# Side-chain swaps in a nanobody against a polysaccharide export protein

The target was a periplasmic protein involved in polysaccharide export.

Target sequence, possibly a single domain: MTRIVEDEVPGDGHEWRYYRKRPVVIQAAKVRQRVEVETREGTVVAEPGDYLLIGVEGEVYPCDADIFEKTYDRVVRS

Starting nanobody, numbered sequentially along the chain: QVQLQESGGGLVQAGGSLRLSCAASGILLSENLLAWYRQTPGKQRERIAIITKIGTKIYVDSVKGRFTISRDDAKNTMYLQMNSLIPEDTAVYYCNLDRLRGGDAEEFWGRGTQVTVSS

A model of the two together, with the target as the first chain:
């Protein structure tokens, strides 16, 4: 008998709950030219106009400028 | 009390190499975002190399391929290996640490070490 694993059946086999993400501070820069960053998990690419982000766990990833500017505020270093 | 102390600067001929060290006390380098900056007189400090908590390295174009940032967690020390030096690399080099916490950011600086590259 084959069972459908709960996380493989969108919507129907799941118990949906609301969560609030804990706030974090990250570093980011808007890149002016294509940037390639070598990571242990592979090469990350940021295109001109995107932001390159450094997460709290040290992960590096790109983000579209429109998305970044809607979801982040600049903070002051202490 | 957090302290960062750079060493390894000096005078070197063009084409030569230097290795800068940044020893830390009062904070673990392995848990934080680390960087090297440099500054020439009359200009703003420039972040030239970053190493993240998980070891990802990012460089500005002017040093990429010539400089290598690294970290020795057992010694709580960060390094900058500087190869193929040119006179334009002459600057004061600073060790920098950014401690990021939920909703807050805190940075620490060393006092700097002079690197002078002669032609």
């Amino acid at each position: 008998m084959t069972r459908i694993v709960e996380d493989e059946v969108p919507g129907d086999g799941h118990e949906w709950r609301y969560y609030r993400k804990r706030p974090v501070v990250i570093q980011a820069a808007k890149v002016r030219q294509r940037v390639e960053v070598e990571t242990r998990e592979g090469t990350v690419v940021a295109e001109p106009g995107d932001y390159l982000l450094i997460g709290v766990e040290g992960e590096v990833y790109p983000c579209d400028a429109d998305i970044f500017e809607k979801t982040y505020d600049r903070v002051v270093r202490s | 009390q957090v302290q960062l102390q750079e060493s390894g600067g000096g005078l070197v001929q063009a084409g030569g190499s230097l290795r800068l060290s940044c020893a830390a006390s009062g904070i673990l380098l392995s848990e934080n975002l680390l960087a090297w900056y440099r500054q020439t007189p009359g200009k703003q400090r420039e972040r030239i190399a970053i190493i993240t908590k998980i070891g990802t390295k990012i460089y500005v174009d002017s040093v990429k391929g010539r400089f290598t940032i690294s970290r020795d967690d057992a010694k709580n020390t960060m390094y900058l290996q500087m190869n193929s030096l040119i006179p334009e690399d002459t600057a004061v080099y600073y060790c920098n640490l950014d401690r990021l916490r939920g909703g807050d950011a805190e940075e620490f600086w060393g006092r700097g070490t002079q690197v002078t590259v002669s032609s």

Nothing here was measured in a laboratory; all structures and binding effects were computed predictions.

## The CDR2 and CDR3 loops

The first trial made three swaps in the binder: I54L and T56I in CDR2, and D98S in CDR3. What the old residues touched was unknown, because the starting design could not be placed reliably on the target. With these swaps, the binder ended up with better predicted binding, and the variant became the best design so far.

Binder L54 now lay against target E57, G58 and E59, binder I56 rested on target T39 and V60, and binder S98 formed a hydrogen bond with target Q27. Isoleucine plausibly suited the nonpolar valine better than threonine had, while serine offered the glutamine a small, uncharged partner. Since the swaps came together, none could be credited alone.

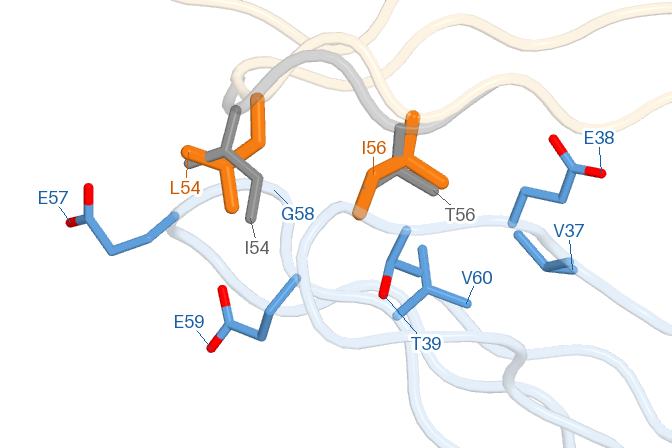
Binder swaps T56I and I54L, with old side chains in gray, new ones in orange, and target residues including T39, E57, G58, E59 and V60 in blue. The close-ups each come from a single predicted structure, whose polar contacts are dashed; only those that persist from model to model count as bonds in the text.

The second trial combined I50P and K53G in CDR2. Binder I50 had leaned on target I54, and binder K53 had lain along target E57, forming a salt bridge with it. Given this pair, the model expected greatly diminished binding, and neither swap was kept. The variant had no dependable placement on the target. Glycine removed the charge needed for the salt bridge, and proline may have distorted the backbone, so either could have been responsible.

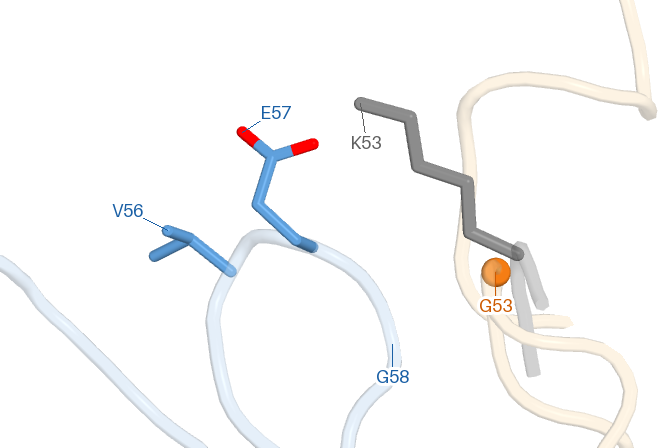
Binder swap K53G near target V56, E57 and G58, with the variant laid onto the earlier design's pose.

The third trial made A105I in CDR3, where the binder's alanine had only grazed target V25 and R77. The predicted effect was weaker binding, so alanine stayed. The model could no longer settle on a bound arrangement. A bulky, branched side chain may have been hard to accommodate here, although no reliable contacts were available to show it.

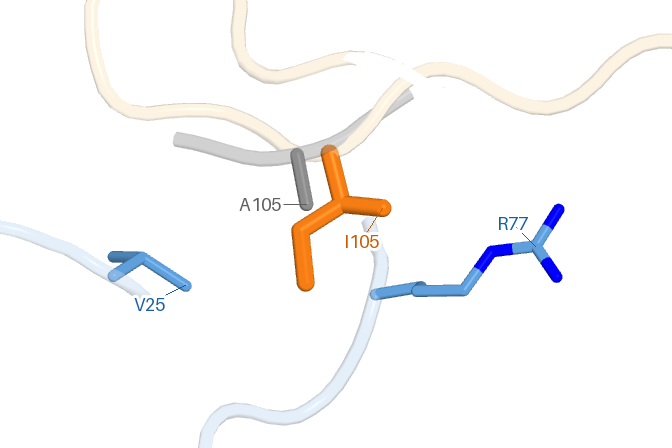
Binder swap A105I beside target V25 and R77.

In the fourth trial, K57T replaced a CDR2 lysine that had brushed target V37. The binder ended up binding worse in the prediction, and the lysine was retained. The variant's position on the target became uncertain, which the loss of so faint a contact did not explain.

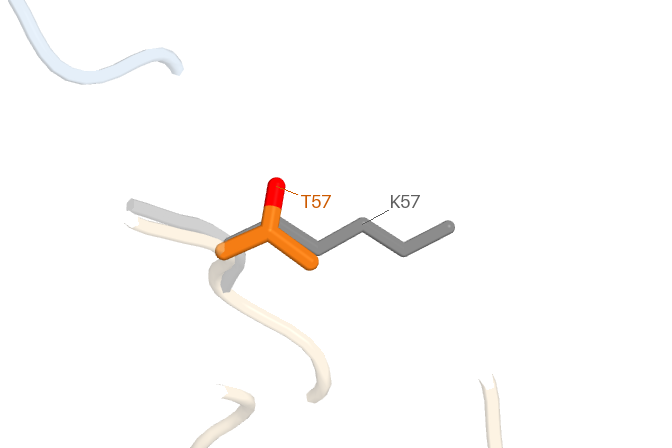
Binder swap K57T, with no target residue close enough to be drawn.

The fifth trial tested K53R, at the binder lysine that sat against target E57 and paired with its charge. Given this swap, the model expected essentially unaltered binding, and the best design so far kept K53. Arginine preserved both the packing and the salt bridge, and added a hydrogen bond to the backbone of target V56. Either positive side chain seemed able to serve the glutamate, with no evident benefit from the extra bond.

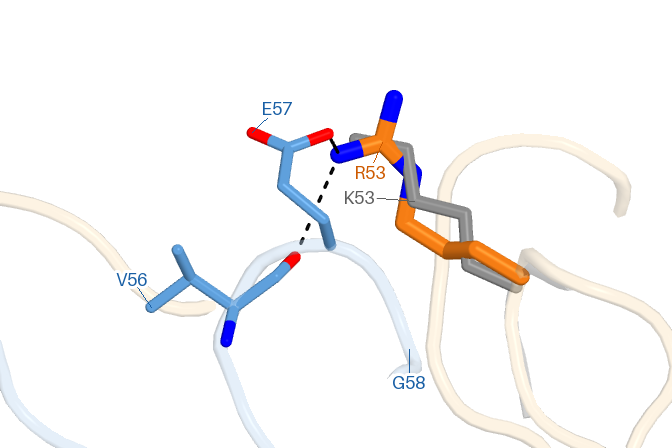
Binder swap K53R beside target V56, E57 and G58.

## CDR3 and the target stretch from P23 to Q27

The sixth trial paired G55E in CDR2 with G103I in CDR3. Binder G55 had made no consistent contact with the target, and binder G103 had just reached target V25. The predicted effect was stronger binding, and both swaps entered the best design so far.

Binder E55 still had no lasting partner, but binder I103 settled against target P23. Next to it, binder G102 gained a backbone-to-backbone hydrogen bond with target V25, while binder T52 lost its packing against target I54. A nonpolar contact with the proline ring may have helped hold CDR3 where the two backbones could pair, though an indirect contribution from G55E could not be excluded.

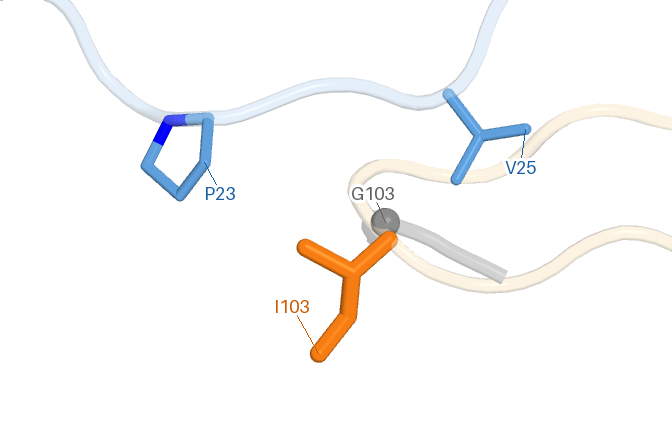
Binder swap G103I beside target P23 and V25.

The seventh trial made L100F, at a binder leucine that had rested on target V25. The binder ended up with about the same predicted binding as before, and the swap was not carried forward. Phenylalanine spread across target V25, I26 and Q27. The wider reach of its ring apparently added little to what leucine already supplied at V25.

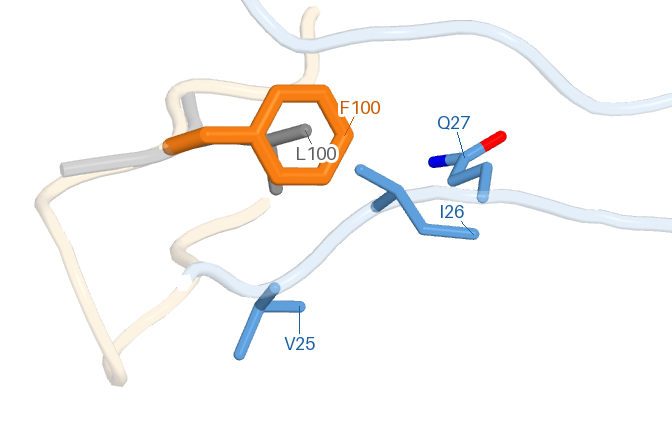
Binder swap L100F beside target V25, I26 and Q27.

The eighth trial tried L100I, replacing the same binder leucine against target V25. Given isoleucine, the model expected improved binding, and this variant became the best design so far. Binder I100 still packed against V25 alone, so the contacts did not explain the gain. Isoleucine branches closer to the backbone than leucine or phenylalanine does, which may have steadied the loop or given a closer fit.

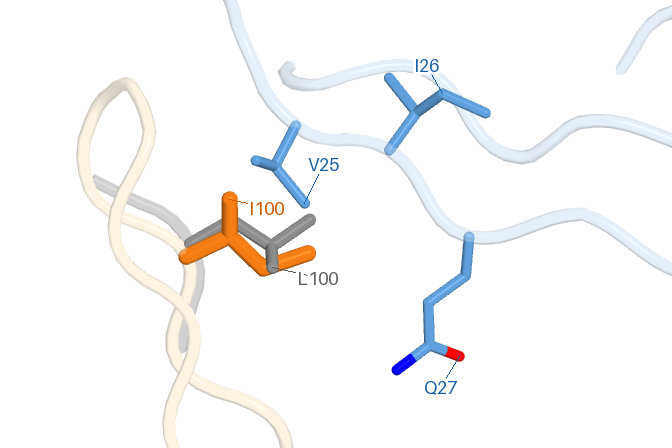
Binder swap L100I beside target V25, I26 and Q27.

The ninth trial introduced G102S, at the binder glycine whose backbone was hydrogen-bonded to that of target V25. The computed effect was much weaker binding, so glycine remained. Serine made the same backbone bond, leaving no lost contact to account for the drop. Glycine can adopt backbone angles that are costly for other residues, and the loop may have relied on that freedom.

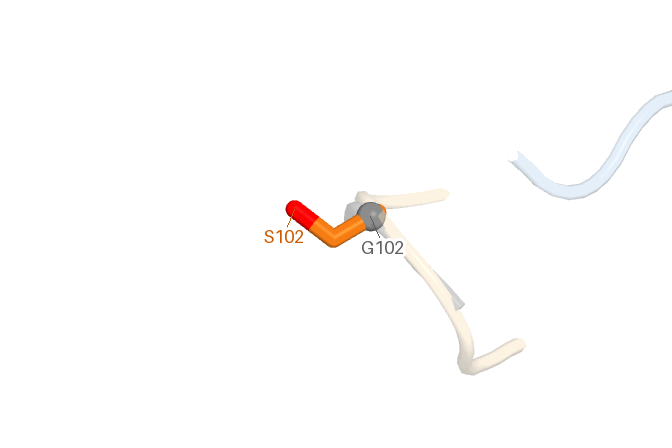
Binder swap G102S, with no target residue close enough to be drawn.

## The target surface around I54 and V60

The tenth trial changed three CDR2 residues with K53H, L54N and I56H. By this stage, binder K53 had a hydrogen bond to the backbone of target V56 as well as its packing and salt bridge with target E57. Binder L54 had covered target E57, G58 and E59, and binder I56 had met target T39, E59 and V60. With these swaps, the binder ended up with far worse predicted binding, and all three were dropped.

No trustworthy complex emerged. Histidine is mostly uncharged near neutral pH, making it a doubtful substitute in a salt bridge, and the other swaps put polar groups where hydrocarbon had packed. Each was a plausible cause, but the trial could not separate them.

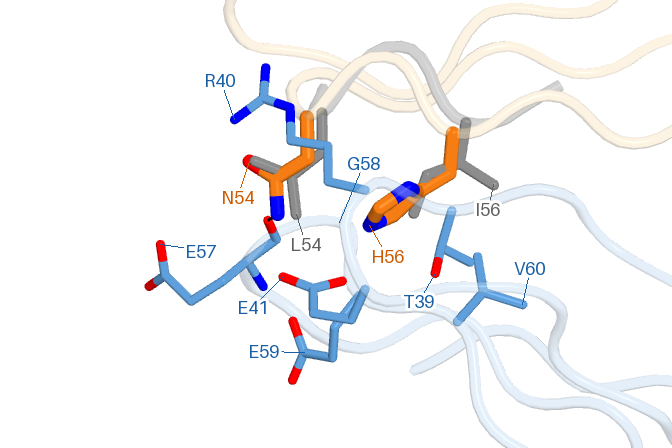
Binder swaps I56H and L54N among target residues including T39, E57, G58, E59 and V60.

The eleventh trial made I50T, at the binder isoleucine that had pressed against target I54. Given threonine, the model expected improved binding, and the swap joined the best design so far. Binder T50 only skimmed target I54, so added contact was not the explanation. The smaller, more polar residue may have eased crowding while preserving the backbone shape, which the proline tried earlier would have been less likely to do.

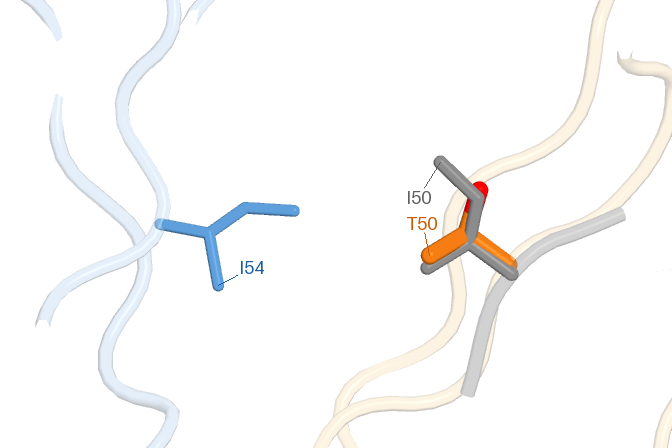
Binder swap I50T beside target I54.

The twelfth trial spanned all three loops with L33W, I56L and A105S. Binder L33 in CDR1 had sat against target Q27 and I54, and binder I56 against target T39, E59 and V60, while binder A105 had lightly touched target V25. The predicted effect was far weaker binding, and the best design so far stood unchanged. The variant could not be positioned with confidence. Tryptophan might have overfilled the leucine's space, but the altered branching at binder position 56 or the new hydroxyl at 105 could also have contributed.

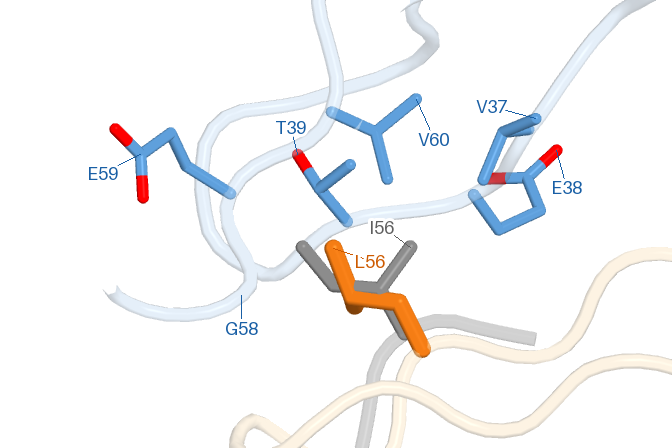
Binder swap I56L among target residues including V37, T39, E59 and V60.

## CDR3 side chains and backbone

The thirteenth trial tested S98H, at the binder serine that had hydrogen-bonded to target Q27. In the prediction, the binder ended up binding about as well as before, and serine was kept. Histidine also bonded to Q27 and packed against it too. This suggested that polar partners of quite different sizes could serve the glutamine, with little to gain from the added bulk.

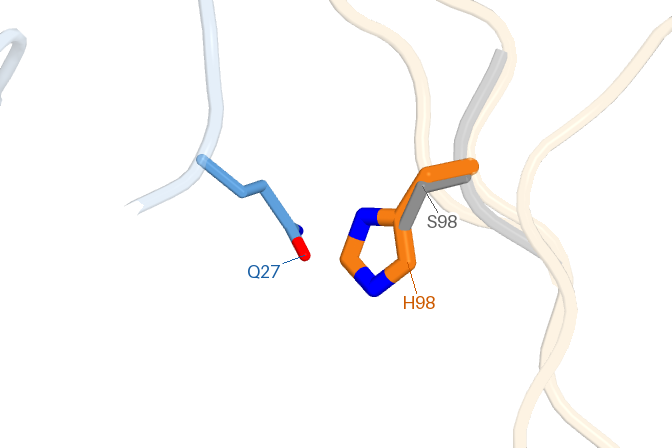
Binder swap S98H beside target Q27.

The fourteenth trial made G102P, at the binder glycine paired backbone to backbone with target V25. Given proline, the model expected sharply diminished binding, so the swap was discarded. A backbone bond to V25 survived, but binder I103 no longer packed against target P23, nor binder K53 against target E57. The rigid ring may have reshaped CDR3 and shifted how the whole binder sat. Together with the serine result, this pointed to a need for glycine's flexibility or small size.

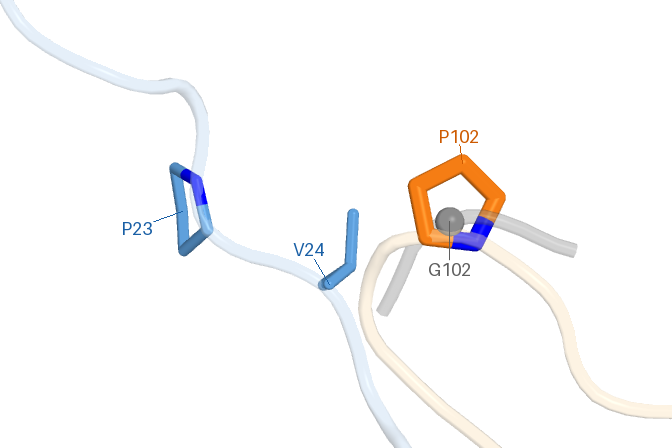
Binder swap G102P beside target P23 and V24.

In the fifteenth trial, E107Y replaced a binder glutamate that had made glancing contact with target Q27 and R77. The expected effect was weaker binding, and glutamate stayed. Tyrosine retained only the faint contact with Q27. The negative charge may have offered a loose attraction to the target's arginine that a neutral ring could not supply.

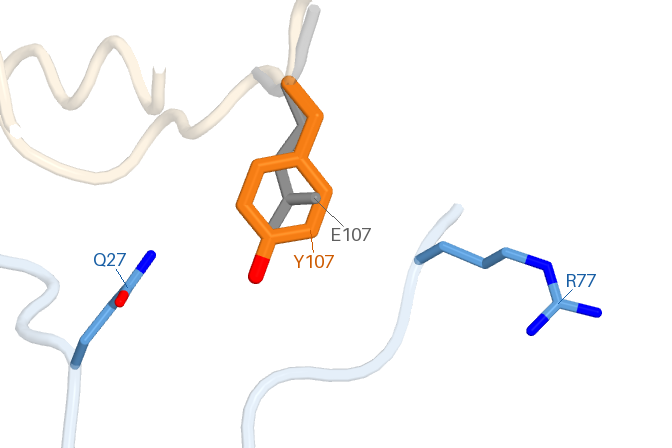
Binder swap E107Y beside target Q27 and R77.

## CDR2 and the target stretch from E57 to E59

The sixteenth trial made L54F, at the binder leucine lying across target E57, G58 and E59. The binder ended up with far worse predicted binding, and leucine was retained. Phenylalanine touched the same three residues, so the contacts alone left the result unexplained. A broad, rigid ring may have fitted this stretch less comfortably than leucine did.

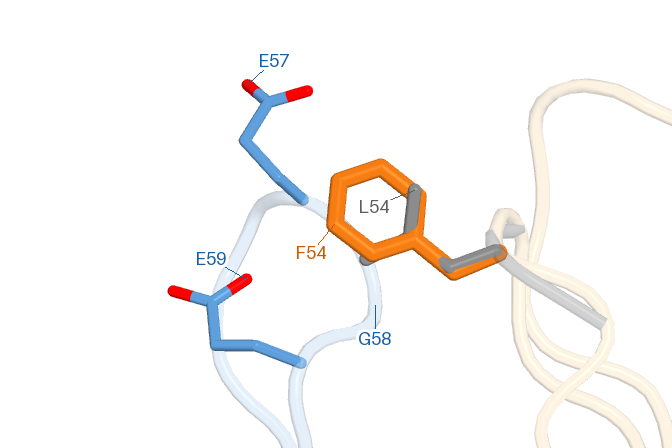
Binder swap L54F beside target E57, G58 and E59.

The seventeenth trial tried L54T, replacing the same binder leucine over target E57, G58 and E59. Given threonine, the model expected diminished binding, and the best design so far again kept leucine. Binder T54 formed a hydrogen bond to the backbone of target G58 but gave up the leucine's packing. Binder T52, which had by then regained its contact with target I54, lost it once more. The new bond apparently did not repay those losses, suggesting that this site favored a medium-sized nonpolar side chain.

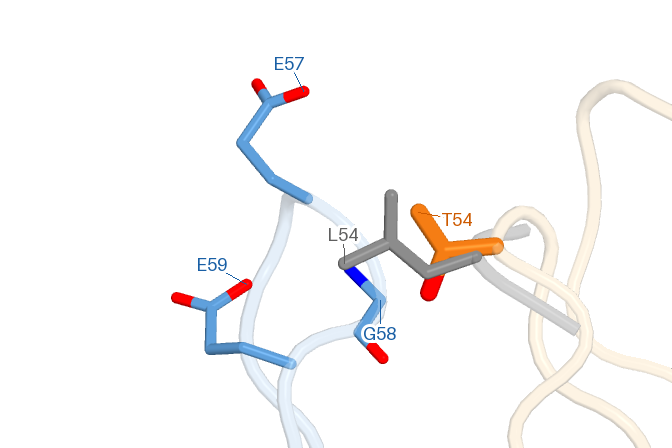
Binder swap L54T beside target E57, G58 and E59.

## The whole interface

The best design overall came from the eleventh trial and carried I50T, I54L, G55E, T56I, D98S, L100I and G103I. It was predicted to bind far better than the starting nanobody, although confidence in its modelled interface was only moderate.

Final nanobody sequence: QVQLQESGGGLVQAGGSLRLSCAASGILLSENLLAWYRQTPGKQRERIATITKLEIKIYVDSVKGRFTISRDDAKNTMYLQMNSLIPEDTAVYYCNLSRIRGIDAEEFWGRGTQVTVSS

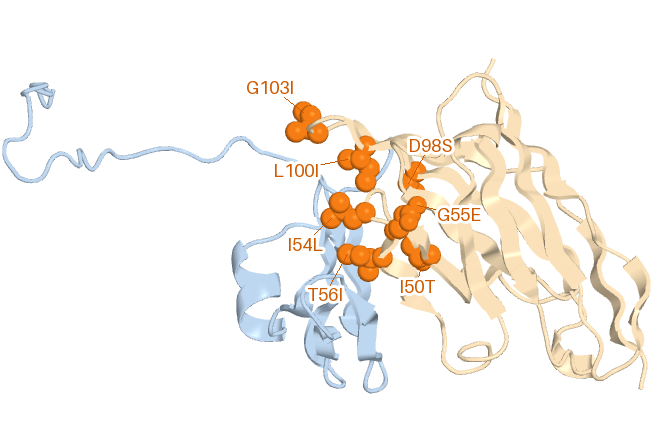
The whole final complex, with the target in pale blue, the binder in pale orange, and side chains that differ from the start as orange spheres.

In CDR2, the predictions favored a positive charge beside aliphatic packing: lysine or arginine at binder position 53 for target E57, leucine at 54 across target E57 to E59, and isoleucine at 56 against target T39, E59 and V60. The evidence for position 56 came only from combined swaps, as did that for binder L33, which bridged target Q27 and I54. Several binder residues were never varied but also made contacts. Binder T52 met target I54 and G58, binder I58 covered target V37, L52, I54 and V60, and the framework's R47 and K64 hydrogen-bonded to target Q27 and the backbone of target E36, respectively.

In CDR3, the predictions favored serine or histidine at binder position 98 to bond with target Q27, isoleucine at 100 against target V25, and glycine at 102 to pair with that valine's backbone. Isoleucine at binder position 103, against target P23, probably helped as well. Among the binder's lighter contacts, the model preferred to keep T50, K57, A105 and E107.

The predictions argued against replacing binder G102, putting an aromatic ring or a small polar residue at 54, adding bulk at 105, or exchanging the charged residues at 57 and 107 for the neutral ones tried. Overall, they favored side chains of fitting shape and charge over those that merely touched more of the target.